Designing a minibinder against an LpdD-like domain

The target is a bacterial protein containing an LpdD-like chaperone-like domain, and the sequence here may cover only that domain. The site spans parts of two helices, a short stretch where a loop enters a strand, and the C-terminal tail.

Target sequence: MKRFPIKISKGRFKIEGLVQEIGQDILVSIWGGTHPHIGAVGIAIPRPSLRNPKKWSATSSNFTFVGHKEDTLVKNISEKLAAQLKRNVVVTAGVHWDGMTSREIKTIRNLAQKISDQILKKILLPHR

Starting binder, a helical minibinder of 63 residues: NELDYYMDLLMKEAGMTYEDYKKIMKFFKEEGFSEDEQAELVKRIYESFKDNGSNEILKLFLV

Folding the sequences together gives this model.
């Protein structure tokens, strides 16, 4: 059963997380910034694509705590992981930095999308 | 061998180029994977291509 940290950064922005395999299911927690927290949770299950049943996609449900906006982040990460791995996935995320510009907000979104790639790569590596 | 089998499938079916192959082999050398570990990973990459119809997973190893 794999359990590993993840970390990605650009400039002053650092996002950290923990990935845990629980049997066939995957639990991911992601945090960053001056006030780490849990802002949202995304839950995704894999499913065959309706348009091409030889391909896989995912269905998700999301919950966002009042005053938080990480719903798109947890949705995108959970759906990508569930579809690519054919496993149930739960993702929590909480990222916040004070005084972010619109460019910096876009940078954080891109950085968080790259977290999915790091998770996929580490899960797919052979157990050593 | 199993590594060559799945590498051939990736080249034939997923459009993996020889440049892509060289990048993957460099990754294996840098990580110190045994031949069995290399075959296991390449098999998983090919299965991902078959399941999703895309090279999204393959590209993770083409840095």
């Amino acid at each position: 059963m794999k359990r590993f940290p993840i970390k990605i950064s650009k400039g002053r922005f650092k996002i950290e997380g923990l990935v845990q395999e629980i049997g066939q299911d995957i639990l991911v927690s992601i945090w960053g910034g001056t006030h780490p927290h849990i802002g949202a949770v995304g839950i995704a299950i894999p499913r065959p694509s309706l348009r091409n049943p030889k391909k896989w996609s995912a269905t998700s449900s999301n919950f966002t705590f009042v005053g938080h906006k990480e719903d798109t982040l947890v949705k995108n990460i959970s759906e990508k992981l569930a579809a690519q791995l054919k496993r149930n996935v739960v993702v929590t995320a909480g990222v916040h930095w004070d005084g972010m510009t619109s460019r910096e907000i876009k940078t954080i979104r891109n950085l968080a999308q790259k977290i999915s790639d790091q998770i996929l790569k580490k899960i797919l590596l052979p157990h050593r | 061998n199993e590594l060559d089998y799945y590498m051939d499938l990736l080249m034939k079916e997923a459009g993996m180029t020889y440049e892509d192959y060289k990048k993957i082999m460099k990754f294996f050398k840098e990580e110190g994977f045994s031949e069995d570990e290399q075959a296991e990973l390449v098999k998983r990459i090919y299965e991902s291509f078959k399941d999703n119809g895309s090279n999204e997973i393959l590209k993770l190893f083409l840095v």

Every structure and binding effect described here is predicted by computer, and none is measured in a laboratory. Edits always change the binder, and each variant is made from and compared with the best design so far, called the reference. The first reference is the starting binder, which cannot be placed on the target with confidence.

1. What does Glu56Tyr do in the binder's fourth helix? The variant ranks better and becomes the reference. The binder now has a confident pose, with Tyr56 lying against the target's Lys80, Gln84, Asp117 and Leu120 and hydrogen bonding to Asp117. Tyrosine probably suits this spot because its ring covers nonpolar surface while its hydroxyl pairs with a carboxylate that would repel glutamate.

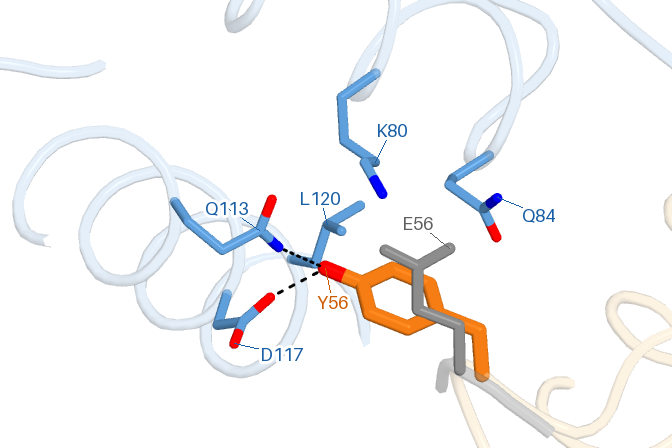
Glu56Tyr beside the target's Lys80, Gln84, Gln113, Asp117 and Leu120, with the old side chain gray, the new one orange and target residues blue, as in all close-ups. Each close-up shows one of several predicted models, with close polar atoms joined by dashes; the description keeps to bonds found in a majority of the models.

2. How does Val42Ala + Tyr56Glu fare? It ranks worse, and the binding position becomes uncertain again. The binder's Val42, in the third helix, has no lasting contact with the target. The likelier cause is therefore the return of glutamate, which gives up the ring and hydroxyl of Tyr56.

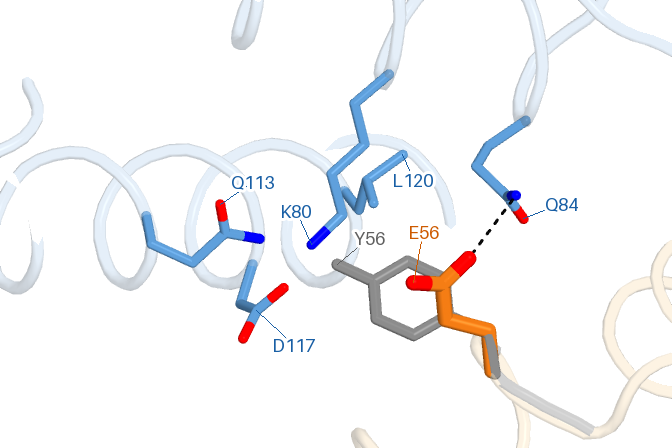
Tyr56Glu with the target's Lys80, Gln84, Asp117 and Leu120.

3. What comes of Arg44Lys + Ile57Phe + Leu60Gln? The variant is predicted to bind far worse and has no reliable placement. In the reference, the binder's Arg44 hydrogen bonds to the backbone of the target's Leu124 and Leu125, Ile57 rests on Leu120 and Leu124, and Leu60 lies against Asp117. A bulky ring at 57 or a polar amide at 60 may spoil this fit, but the edits cannot be separated.

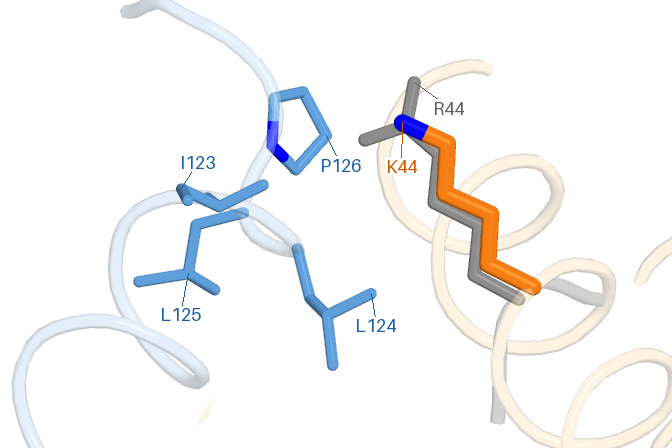
Arg44Lys near the target's Ile123, Leu124, Leu125 and Pro126.

4. What is the effect of Leu41Met + Tyr56Ser? It is far inferior by the score, and no dependable pose emerges. The binder's Leu41 normally touches the target's Leu124 and Pro126, which a more flexible methionine may cover less well. Serine has a hydroxyl, but is probably too short to fill the place of Tyr56.

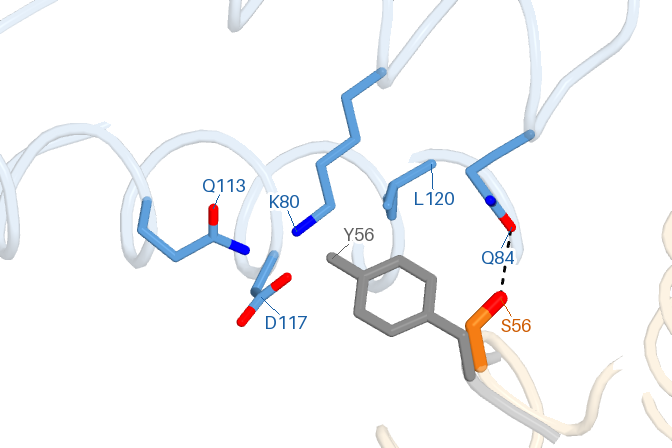
Tyr56Ser among the target's Lys80, Gln84, Asp117 and Leu120.

5. Where does Phe27Leu + Arg44Lys + Asn52His rank? It ranks better, and all three edits carry forward. The binder's Asn52 only grazes the target, whereas His52 sits against Trp56, Ala83 and Gln84 and hydrogen bonds to the backbone of Trp56 and Ala83. Lys44 still touches the target's Leu124, but lacks arginine's backbone hydrogen bonds and its closeness to the like-charged Lys2. In the second helix, Leu27 gives up phenylalanine's contact with the target's Lys121 and Leu125, while the binder's Phe61 gains Leu124. Histidine's polar ring is a plausible source of the gain, though it is not tested alone.

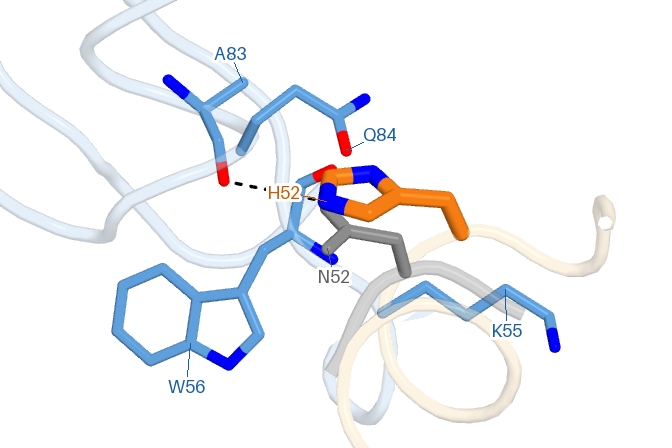
Asn52His with the target's Lys55, Trp56, Ala83 and Gln84.

6. What happens with Lys50Leu? The ranking is essentially unchanged, so the reference stays. The binder's Lys50 only brushes the target's Lys54 and Lys55. Leu50 hydrogen bonds to Lys55 through its backbone, which needs no particular side chain, and the binder's Phe61 slips off Leu124. The positive charge at 50 appears to matter little.

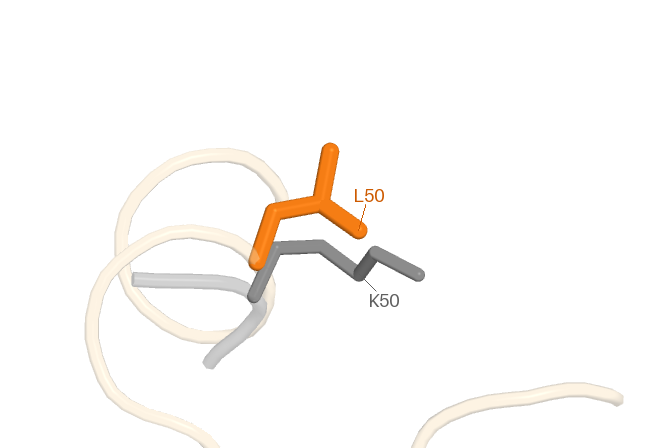
Lys50Leu, with no target residue near enough to draw.

7. How does Phe33Leu + Lys43Arg compare? This variant is superior by the score and becomes the reference. In a binder loop, Leu33 keeps phenylalanine's contact with the target's Pro126 but leaves Leu125, which the binder's Glu31 now touches. Neither residue at 43 makes steady contact with the target. The smaller leucine may let the tail settle differently, but the contacts do not clearly explain the gain.

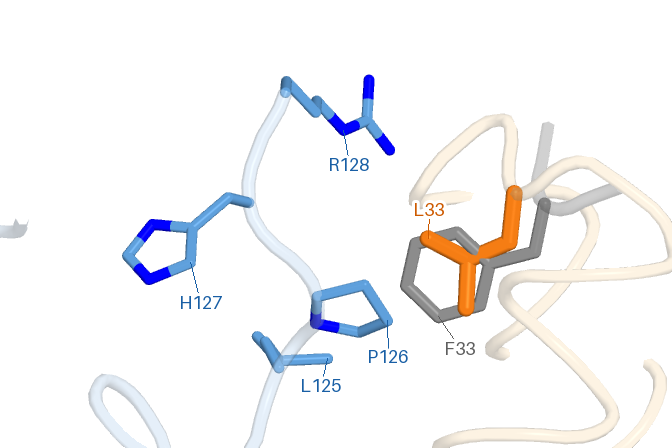
Phe33Leu beside the target's Leu125, Pro126, His127 and Arg128.

8. What does Asp51Gln + Ile57Tyr + Leu60Tyr bring? It ranks far worse, and the pose is no longer trustworthy. Glutamine cannot keep the salt bridge between the binder's Asp51 and the target's Lys86. The tyrosines may also be too large for the places that Ile57 and Leu60 fill around the target's Leu120. Any of these edits could be responsible.

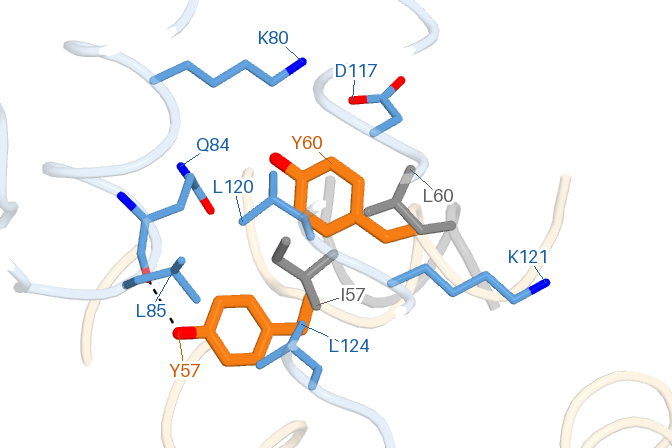
Ile57Tyr and Leu60Tyr near the target's Gln84, Asp117, Leu120, Lys121 and Leu124.

9. How does the design respond to Lys44Arg + Asp51Tyr? Predicted binding is far worse. The binder's Tyr51 retains the backbone hydrogen bond to the target's Trp56 and still lies against Trp56 and Lys86, but the salt bridge is gone. Arg44 gains a hydrogen bond to the backbone of Leu124, while the binder's Leu33 loses Pro126. The missing negative charge at 51 is the likelier cause, although the edits come together.

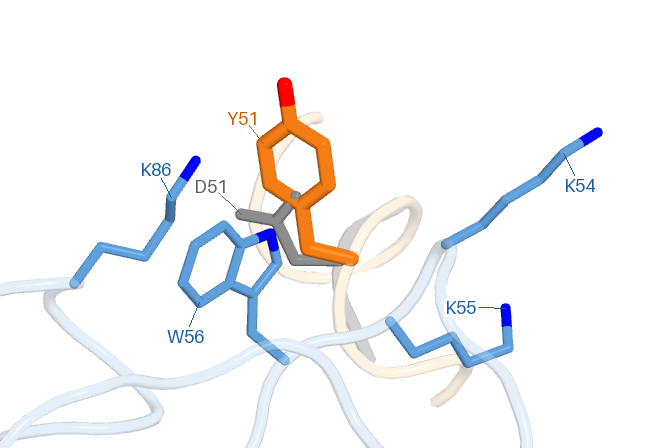
Asp51Tyr with the target's Lys54, Lys55, Trp56 and Lys86.

10. What follows from Leu33Ser + Leu41Trp? The variant ranks far worse. The binder's small, polar Ser33 hardly reaches the target's Pro126, and Trp41 trades leucine's packing against Leu124 for a hydrogen bond to its backbone. The binder's Phe28 gains Pro126, but Glu37 loses it, and Glu31 loses a salt bridge to the target's Arg128. Together the edits seem to unsettle the fit around the tail.

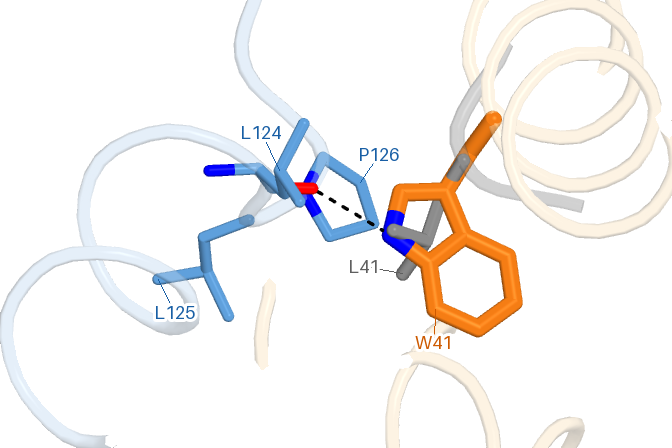
Leu41Trp against the target's Leu124, Leu125 and Pro126.

11. How does Phe49Tyr + Tyr56Glu + Ile57Val perform? It is far inferior by the score. The binder's Glu56 forms a salt bridge with the target's Lys80 and a hydrogen bond with Gln84, but lacks tyrosine's packing and puts a negative charge beside Asp117. The shorter Val57 keeps Leu124 while losing Gln84 and Leu120. Binder position 49 stays out of contact, and Ser48 gains a hydrogen bond to Gln84. The new polar contacts apparently cannot offset the lost packing and the repulsion.

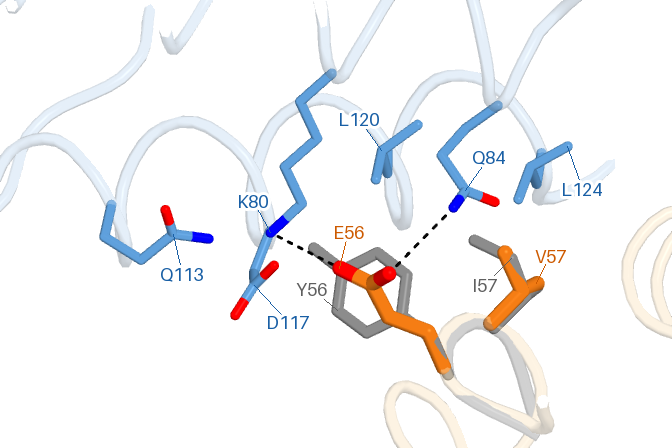
Tyr56Glu and Ile57Val with the target's Lys80, Gln84, Asp117, Leu120 and Leu124.

12. What results from Gly32Tyr + Lys50Pro? It ranks far worse and cannot be positioned reliably. Neither binder residue has much contact with the target, so the cause may lie in the binder's own shape. Glycine allows loop turns that tyrosine adopts poorly, and proline, unlike the leucine tolerated at 50, can disrupt a helix.

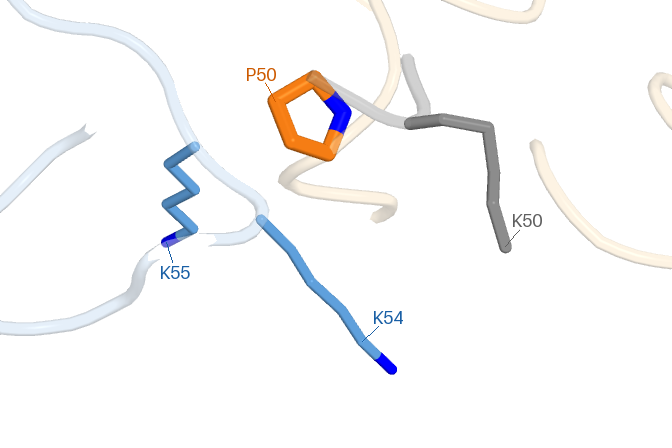
Lys50Pro near the target's Lys54 and Lys55.

13. Where does Leu33Val + Glu37Met + His52Ile leave the design? The variant is predicted to bind far worse. The binder's Ile52 touches the same target residues as histidine, but its side chain cannot hydrogen bond to the backbone of Trp56 and Ala83. Val33 leaves the target's Pro126 and only skims Leu125, Met37 stays on Pro126, and Ser48 again bonds to Gln84. The result suggests that packing alone is not enough at 52, though the other edits may contribute.

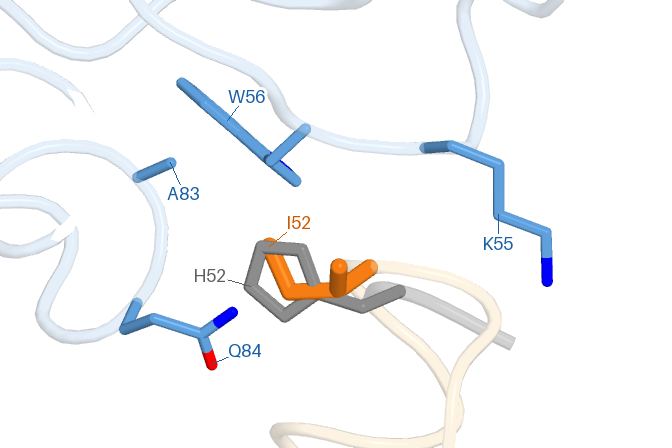
His52Ile with the target's Lys55, Trp56, Ala83 and Gln84.

14. What does Ile57Leu + Phe61Leu do? It ranks far worse. The binder's Leu57 keeps the target's Leu124 but loses Gln84 and Leu120, and Leu61 keeps Lys121 but loses Leu124 and Leu125. Ser48 gains its bond to Gln84, while the binder's Glu31 and Leu41 part from Arg128 and Pro126, respectively. All these replacements are hydrophobic, so side-chain shape and size probably matter here.

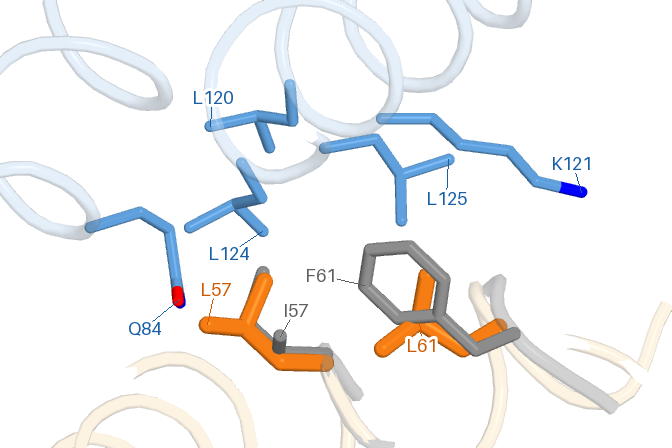
Ile57Leu and Phe61Leu beside the target's Gln84, Leu120, Lys121, Leu124 and Leu125.

15. How does Lys50Val + Leu60Glu + Phe61Gln turn out? By the score it is far inferior, and its pose is uncertain. The binder's Leu60 and Phe61 normally cover the target's Leu120, Leu124 and Leu125, which polar replacements probably suit poorly. Glu60 could also repel the target's Asp117, and valine at 50 may weaken the binder's third helix.

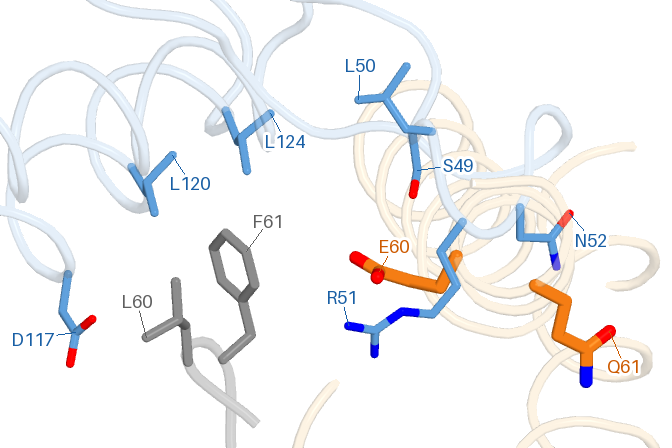
Leu60Glu and Phe61Gln laid onto the reference's pose, with the target's Ser49, Leu50, Arg51, Asn52, Asp117, Leu120 and Leu124.

16. What is the effect of Tyr56Phe? Predicted binding becomes far worse. The binder's ring still lies against the target's Lys80, Gln84 and Leu120, but the hydrogen bonds that Tyr56 makes to Gln113 and Asp117 disappear, as does its packing on Asp117. The binder's Ile57 also loses Leu120, while Leu60 gains Lys121. Since only a hydroxyl is removed, this is the clearest sign that position 56 needs that group as well as the ring.

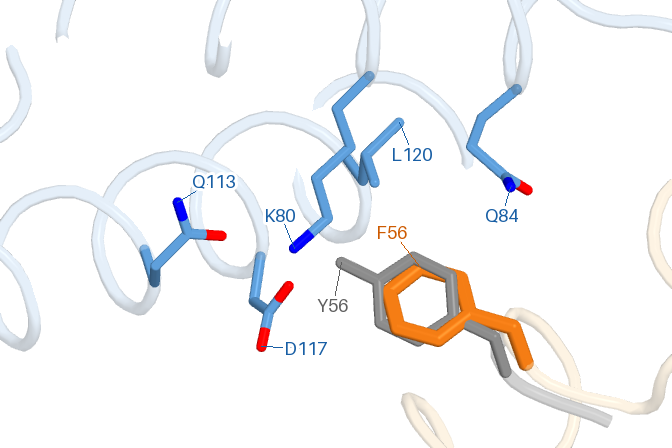
Tyr56Phe with the target's Lys80, Gln84, Gln113, Asp117 and Leu120.

17. How does Glu37Phe + Glu40Leu fare? The variant ranks far worse, with no convincing placement. Both binder glutamates, in the third helix, rest against the target's Pro126. Hydrophobic replacements might seem to suit proline, but they remove negative charge near a tail ending in Arg128, which may explain the decline.

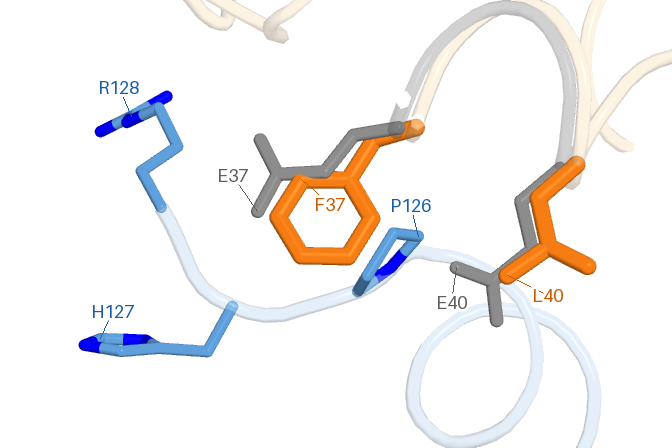
Glu37Phe and Glu40Leu near the target's Pro126, His127 and Arg128.

18. What comes of Met11Arg + Ile24Leu? It ranks better and becomes the reference. These positions, in the binder's first and second helices, have no steady target contact before or after. Elsewhere, the binder's Lys44 gains a hydrogen bond to the backbone of the target's Leu124, Ser48 bonds to Gln84 and Leu60 touches Lys121, while Leu33 loses Pro126 and Ile57 loses Leu120. The edits may adjust how the helices sit together, but the contacts leave the gain unexplained.

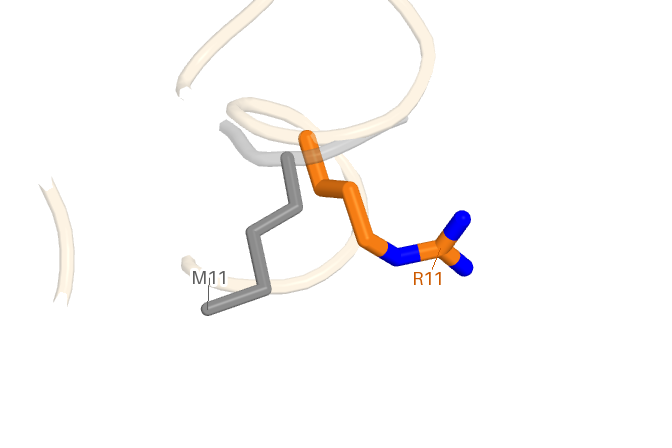
Met11Arg, with no target residue near enough to draw.

Variant 18 is the best design overall. It carries Met11Arg + Ile24Leu + Phe27Leu + Phe33Leu + Lys43Arg + Arg44Lys + Asn52His + Glu56Tyr, ranks far better than the start, and has a confidently predicted interface.

Final binder: NELDYYMDLLRKEAGMTYEDYKKLMKLFKEEGLSEDEQAELVRKIYESFKDHGSNYILKLFLV

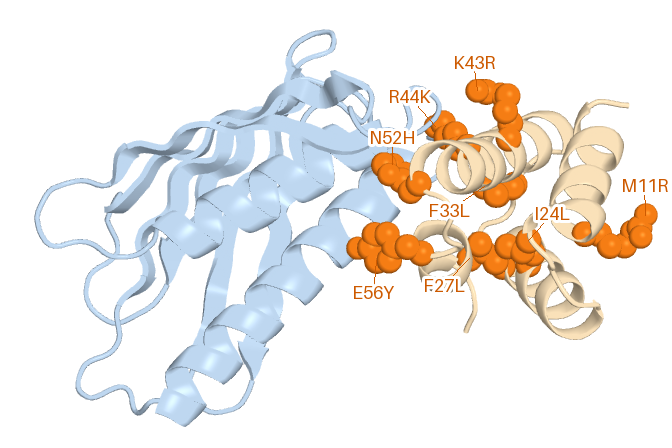
The final complex, with the target pale blue, the binder pale orange and side chains that differ from the start as orange spheres.

What does this target want from a binder? The predictions most clearly favor tyrosine at binder position 56, with its ring between the target's helices and its hydroxyl reaching Gln113 and Asp117. The other preferences rest on combined edits and are less certain. The binder's Ile57, Leu60 and Phe61 supply closely fitted hydrophobic side chains along the target's stretch from Asp117 to Leu125. Position 51 favors an acid facing the target's Lys86, and 52 a polar ring that can bond to the backbone of Trp56 and Ala83. Around the target's tail, the favored binder residues are Leu41 and the acidic Glu37 and Glu40 on Pro126, Glu31 opposite Arg128, and Lys44 against Leu124.

The predictions argue against glutamate, serine or phenylalanine at binder position 56, and against removing the charge at 51 or the hydrogen bonding at 52. They also disfavor variants with bulkier rings at 41, 57 or 60, trimmed or reshaped side chains at 57 and 61, polar residues at 60 and 61, hydrophobic residues at 37 and 40, or edits likely to strain the binder's backbone.